Biochemist: This site on D,D-heptose 1,7-bisphosphate phosphatase from Verrucomicrobiae sets lysines, an arginine and an aspartate beside glycine-rich loops. How does a binder accommodate both the charges and the exposed backbone?

The target sequence is: MSGGTDRRCRAVFFDRDGVVNRSPGAGYVLAPDQFHLNDGIAEAVRFLNERSVLAIVVTSQKGVGKGLMSDDDLAAIHRRMESELAEKGAAFDAIYAYTGTPRCPHRAKPDPEMILTAAERFSIDLRLSWMIGDADRDIAMGRAAGLAGTIRLRGEKPIATPADHTLESPLEILDFLRRIL

The starting minibinder, of 69 residues, is: MDERSRQEAIRYLQSLYRKAAEIEASEGPSEAILEILKDIRVAIRHLENGLDVPEGLLAVIEEWARAQQ

The predicted pose of the binder on its target:
């Protein structure tokens, strides 16, 4: 490596349901009016924006492949998400969604493909990057990608794959990110 | 779909729900068993509301059911 700096960036990868937005529980988020941003997320994402750390969503949206919603429905939900963040001065840098359809270019969690695709596009140093998820598949995906660490947001899902760190609510994310970034 | 066929479909789905719930009780929760319990419940709700079960949802439920035989 030369005397010039490698301009590779860091990222925080977020699962959507149960992290960015209120968990749908025994249901699905199928329309924008069912999307409810969790308190604390906008502040955490804004912190990343201000420090030039990428904030990237990686989500499983198998409701599309199950025929419960369309690609256009999913796009409308994500426009609502982006609008709510924008009202609070925050923005995700990218959104990757596995839909479970034949046309989907992505692979399902825990395969790290969505993370690796983002890393190639944005020149992300994965060894300096993090995953925040509420499910075993999120933790396994982050580990398979070789991330610096994995963060579990505790919810109702069973835990068989312990994360490097566990947080009890989305409100704890900002302070945690301030400590590690 | 007529009412008789709707009620027959509901009863079938309810039997699959009971089977999935028995597996959860004996083997403990997993992401897979919790997802199929959710999907069956959603399918029943569609029928109860006078809607057809989407083909993709029915396909995942039937694939699971065949794997239990």
């Amino acid at each position: 490596m030369s005397g010039g700096t490698d301009r590779r960036c860091r990222a925080v990868f977020f699962d959507r349901d149960g992290v960015v937005n209120r968990s749908p529980g025994a249901g699905y988020v199928l329309a924008p009016d069912q999307f409810h941003l969790n308190d604390g997320i906008a502040e955490a994402v804004r912190f990343l924006n201000e420090r030039s750390v990428l904030a990237i969503v990686v989500t499983s949206q198998k409701g599309v492949g199950k025929g419960l919603m369309s690609d256009d429905d999913l796009a409308a939900i994500h426009r609502r998400m982006e609008s709510e963040l924008a009202e609070k001065g925050a923005a995700f840098d990218a959104i990757y969604a596995y839909t479970g359809t034949p046309r989907c270019p992505h692979r399902a969690k825990p395969d790290p493909e969505m993370i690796l695709t983002a890393a190639e596009r944005f020149s992300i140093d994965l060894r300096l990057s993090w995953m925040i998820g509420d499910a075993d598949r999120d933790i396994a995906m982050g580990r398979a990608a070789g991330l610096a660490g994995t963060i579990r947001l505790r919810g109702e899902k069973p835990i068989a794959t312990p994360a490097d760190h566990t947080l009890e609510s989305p409100l704890e994310i900002l302070d945690f990110l301030r400590r590690i970034l | 779909m007529d009412e008789r066929s709707r009620q027959e479909a509901i009863r079938y789905l309810q039997s699959l729900y009971r089977k999935a719930a028995e597996i959860e009780a004996s083997e403990g929760p997993s992401e897979a068993i919790l997802e199929i319990l959710k999907d069956i419940r959603v399918a029943i709700r569609h029928l109860e509301n006078g809607l057809d079960v989407p083909e993709g949802l029915l396909a995942v439920i039937e694939e699971w059911a065949r794997a239990q035989q």

Structural biologist: We can compare each mutant with the baseline, the best design so far. All the structures and binding effects here are predicted, not measured.

Biochemist: What happens with P29G and K38F in the binder?

Structural biologist: Loop residue P29 rests against target P158, and K38 in helix 2 lies along target A26, G27 and Y28. The mutant ranks far worse and cannot be placed reliably. Glycine may loosen the loop, or phenylalanine may fit poorly, but the effects cannot be separated.

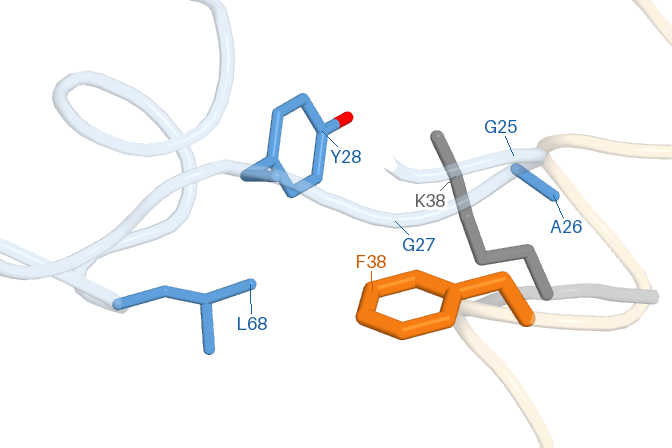
K38F near target A26, G27 and Y28, with the old side chain gray, the new one orange and target residues blue. In every panel, a dashed line is a polar contact in that particular model; a bond that most other predictions lack is treated as absent in the text.

Biochemist: What about E31D with L57Y?

Structural biologist: E31 in helix 2 forms a salt bridge with target R137 and hydrogen-bonds to the backbone of target D136, despite their like charges. L57 in helix 3 lies against target K66, and their backbones share a hydrogen bond. The pair is expected to reduce affinity greatly, and no clear binding mode emerges. Either aspartate's shorter reach or tyrosine's bulk could be responsible.

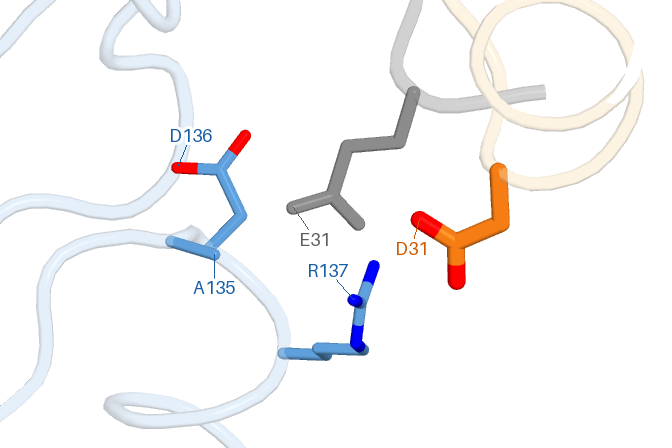
E31D beside target A135, D136 and R137.

Biochemist: And G56D, in helix 3?

Structural biologist: G56 grazes target G65 and K66. The ranking hardly moves, so the baseline stays. The binder adopts a different pose, however, with D56 near the like-charged target E120, so this says little about aspartate at the original site.

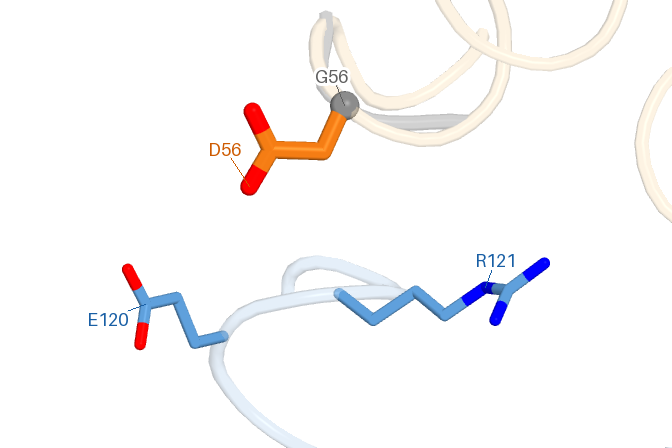
G56D near target E120 and R121, with the old binder laid onto the new pose.

Biochemist: How do S30I and E31W fare?

Structural biologist: Loop residue S30 brushes target P158, while E31 engages target D136 and R137. This mutant ranks worse, and its placement is uncertain. Tryptophan cannot keep the salt bridge, a plausible cost, though isoleucine may contribute.

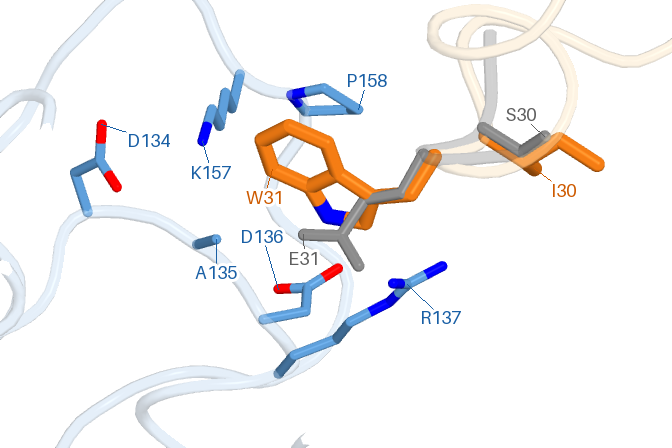
S30I and E31W laid onto the earlier pose, near target D136, R137 and P158.

Biochemist: What does L57D do alone?

Structural biologist: It replaces the leucine lying against target K66, and is expected to reduce affinity sharply. No dependable pose results. Although aspartate could in principle pair with lysine, this position probably needs a nonpolar shape that fits the lysine's hydrocarbon stem.

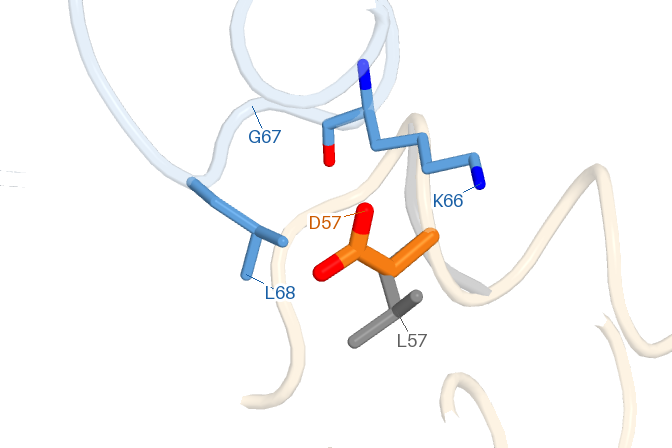
L57D laid onto the earlier pose, near target K66, G67 and L68.

Biochemist: And R41F, in helix 2?

Structural biologist: R41 makes only glancing contact with target A26. The mutant ranks far better and becomes the baseline. F41 touches A26 just as lightly, so the contacts don't explain the gain. Removing a positive charge near a positive site might help, as might steadying the binder's fold.

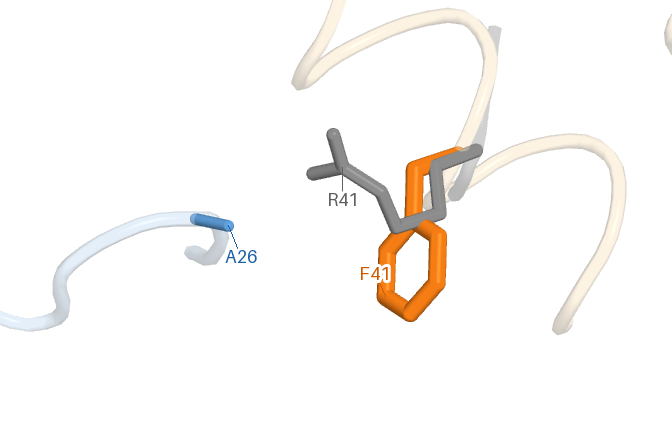
R41F beside target A26.

Biochemist: With F41 carried forward, what about E31F and E35L?

Structural biologist: E31 now hydrogen-bonds to the backbones of target D136 and R137 while keeping its salt bridge. E35, a helical turn along, pairs with target K62, K66 and R137. The mutant ranks far worse, with no reliable placement. Losing both acids probably leaves that positive cluster short of partners.

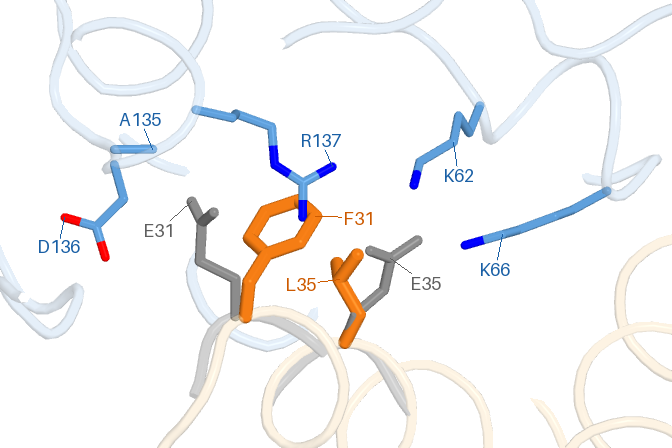
E31F and E35L laid onto the earlier pose, near target K62, K66, D136 and R137.

Biochemist: What comes of V60W?

Structural biologist: V60 in helix 3 only skims target K66 in this baseline. Predicted affinity is essentially unchanged, and valine stays. Tryptophan lies against target K62 and K66, so there appears to be room, but the added contact brings no evident benefit.

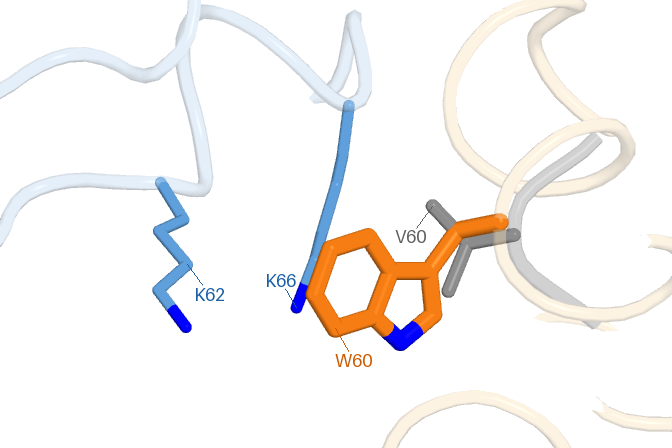
V60W beside target K62 and K66.

Biochemist: And S30T with L58M?

Structural biologist: S30 lightly touches target P158, and L58 in helix 3 has no lasting target contact. The mutant ranks about level and is not kept. T30 still brushes P158 and M58 gains no partner, consistent with mild changes outside the main interface.

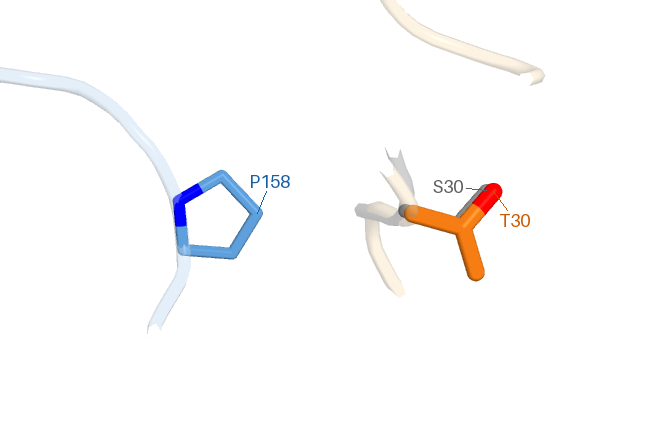
S30T beside target P158.

Biochemist: How about P54Y?

Structural biologist: P54, in the loop before helix 3, sits against target G67. The replacement is expected to reduce affinity greatly, and leaves the pose unresolved. Proline's compact ring may suit a close approach to glycine while holding the binder's loop in shape.

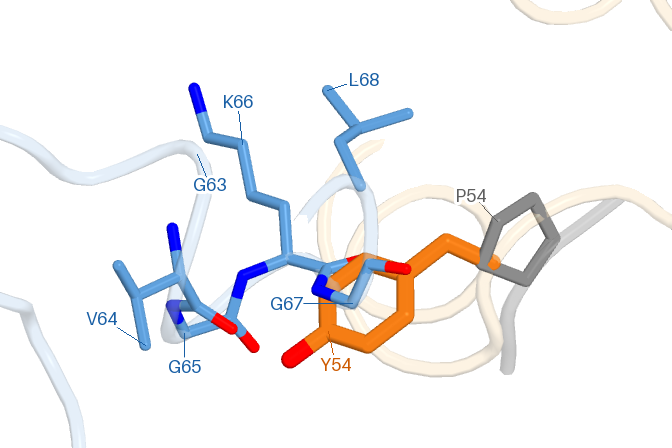
P54Y laid onto the earlier pose, near target G65, K66, G67 and L68.

Biochemist: What about S30M and L57V?

Structural biologist: S30 sits at the edge of target P158, and L57 holds target K66 through side chain and backbone. This mutant ranks far worse and has no trustworthy pose. Tyrosine, aspartate and valine at 57 all accompany large losses, suggesting that leucine's shape matters, though only aspartate appears alone.

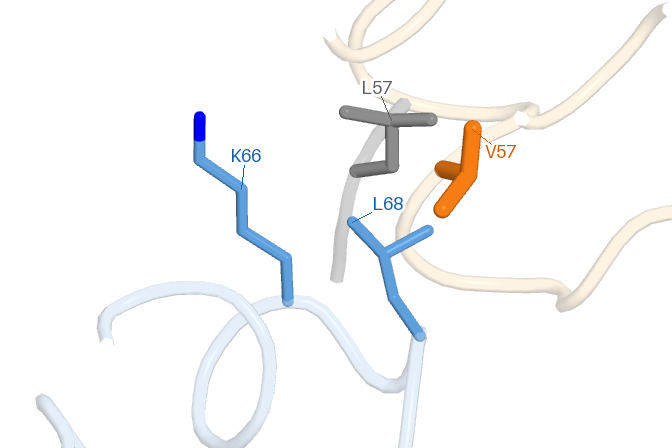
L57V near target K66 and L68.

Biochemist: And E31M with E35D?

Structural biologist: Between them, these glutamates form salt bridges with target K62, K66 and R137. A large reduction in affinity is expected. The binder is modelled elsewhere, with M31 against target D71, L74 and A75, and D35 just reaching target I95. Removing one acid and shortening the other may undo the original anchor.

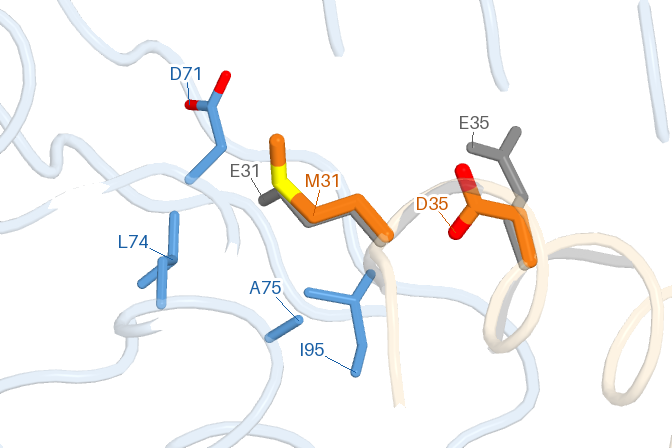
E31M and E35D near target D71, L74, A75 and I95, with the old binder laid onto the new pose.

Biochemist: What do A32D and L51K do?

Structural biologist: Neither A32 in helix 2 nor loop residue L51 contacts the target consistently. The pair is expected to enhance affinity, and both join F41 in the baseline. D32 forms a salt bridge with target R137, while K51 finds no steady partner. The bridge is a plausible cause, but a contribution from replacing the loop's leucine cannot be excluded.

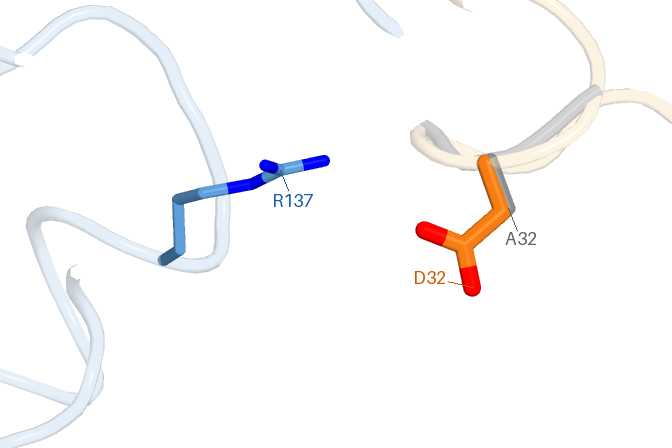
A32D beside target R137.

Biochemist: On that baseline, what about E31D alone?

Structural biologist: E31 still bonds to the backbones of target D136 and R137 and pairs with the arginine's charge. The ranking is about the same, so glutamate stays. D31 loses the hydrogen bond to D136 but keeps the salt bridge and hydrogen bonding with R137, so charge may matter more than length. That points toward L57Y in the earlier pairing, although the baseline differs and D32 might compensate here.

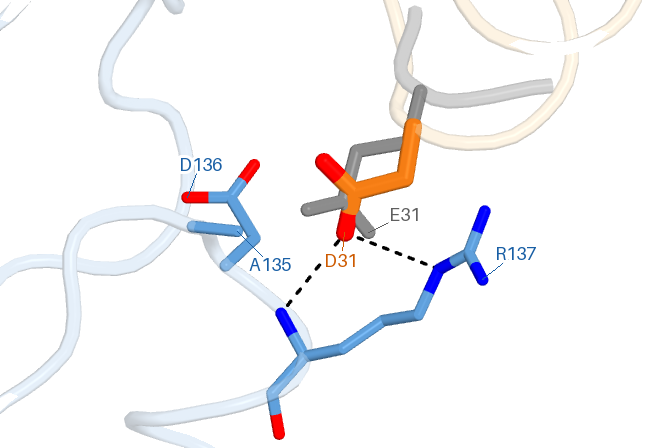
E31D near target A135, D136 and R137.

Biochemist: And S30F?

Structural biologist: Serine has just its light touch on target P158. The mutant ranks worse, and F30 makes no persistent target contact. So small a lost contact explains little; perhaps a large hydrophobic side chain disturbs the turn into helix 2, which serine or threonine could cap.

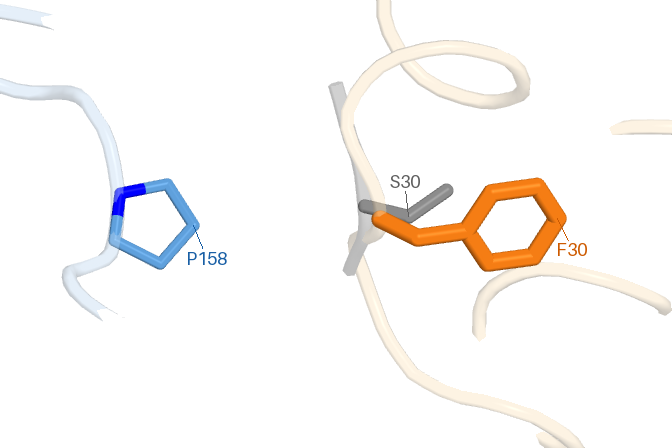
S30F near target P158.

Biochemist: How does S30T fare with R45D?

Structural biologist: S30 grazes target P158, and R45 in helix 2 has no regular target partner. Expected affinity stays about level, and neither replacement is kept. Neither new residue engages the target steadily, and adding negative charge does not seem sufficient in itself.

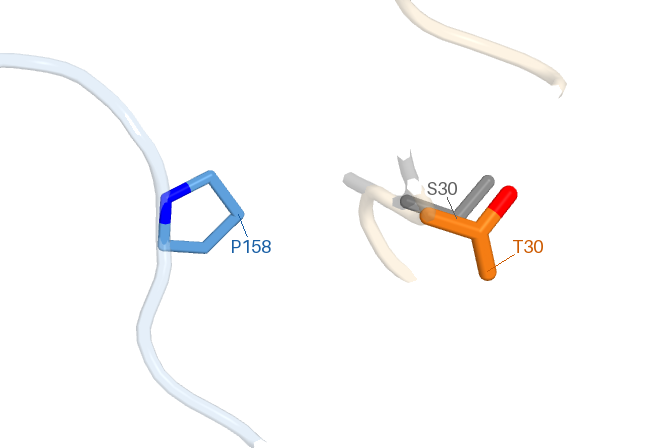
S30T near target P158.

Biochemist: What about K19L?

Structural biologist: K19 in helix 1 has no sustained contact with the target. The mutant ranks much the same, leaving the baseline in place. L19 has none either, so the position probably lies outside the interface.

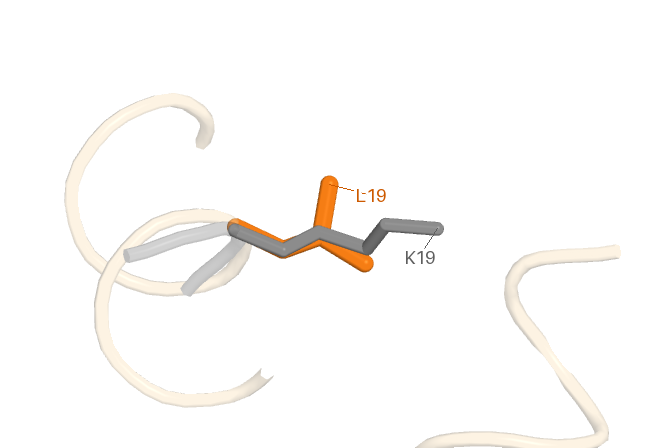
K19L, with no target residue close enough to be drawn.

Biochemist: Which design comes out best overall?

Structural biologist: The one carrying A32D, R41F and L51K. It ranks far better than the start, and its interface is predicted with confidence.

Its sequence is: MDERSRQEAIRYLQSLYRKAAEIEASEGPSEDILEILKDIFVAIRHLENGKDVPEGLLAVIEEWARAQQ

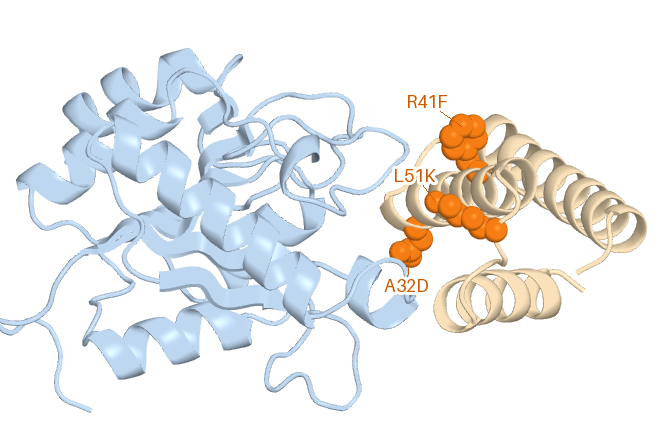
The whole final complex, with the target pale blue, the binder pale orange and side chains that differ from the start as orange spheres.

Biochemist: So what does this target want from a binder?

Structural biologist: The predictions favor well-placed acids along helix 2. Binder E31 and D32 meet target R137, with aspartate also tolerated at 31 alongside D32. E35 reaches target K62, K66 and R137, while D39 pairs with K66 and hydrogen-bonds to target Y28.

Around those charges they favor close-fitting side chains, especially leucine at 57 against target K66 and proline at 54 against target G67. Binder P29 and L34 cover target P158, K38 and V42 meet target Y28, and V60 adjoins target K66, though no replacement probes L34, D39 or V42. They also favor phenylalanine over arginine at 41, for reasons the contacts leave open, and a small polar residue at 30.

They disfavor hydrophobic replacements for the anchoring acids, departures from leucine at 57, aromatic bulk at 30 or 54, and P29G combined with K38F.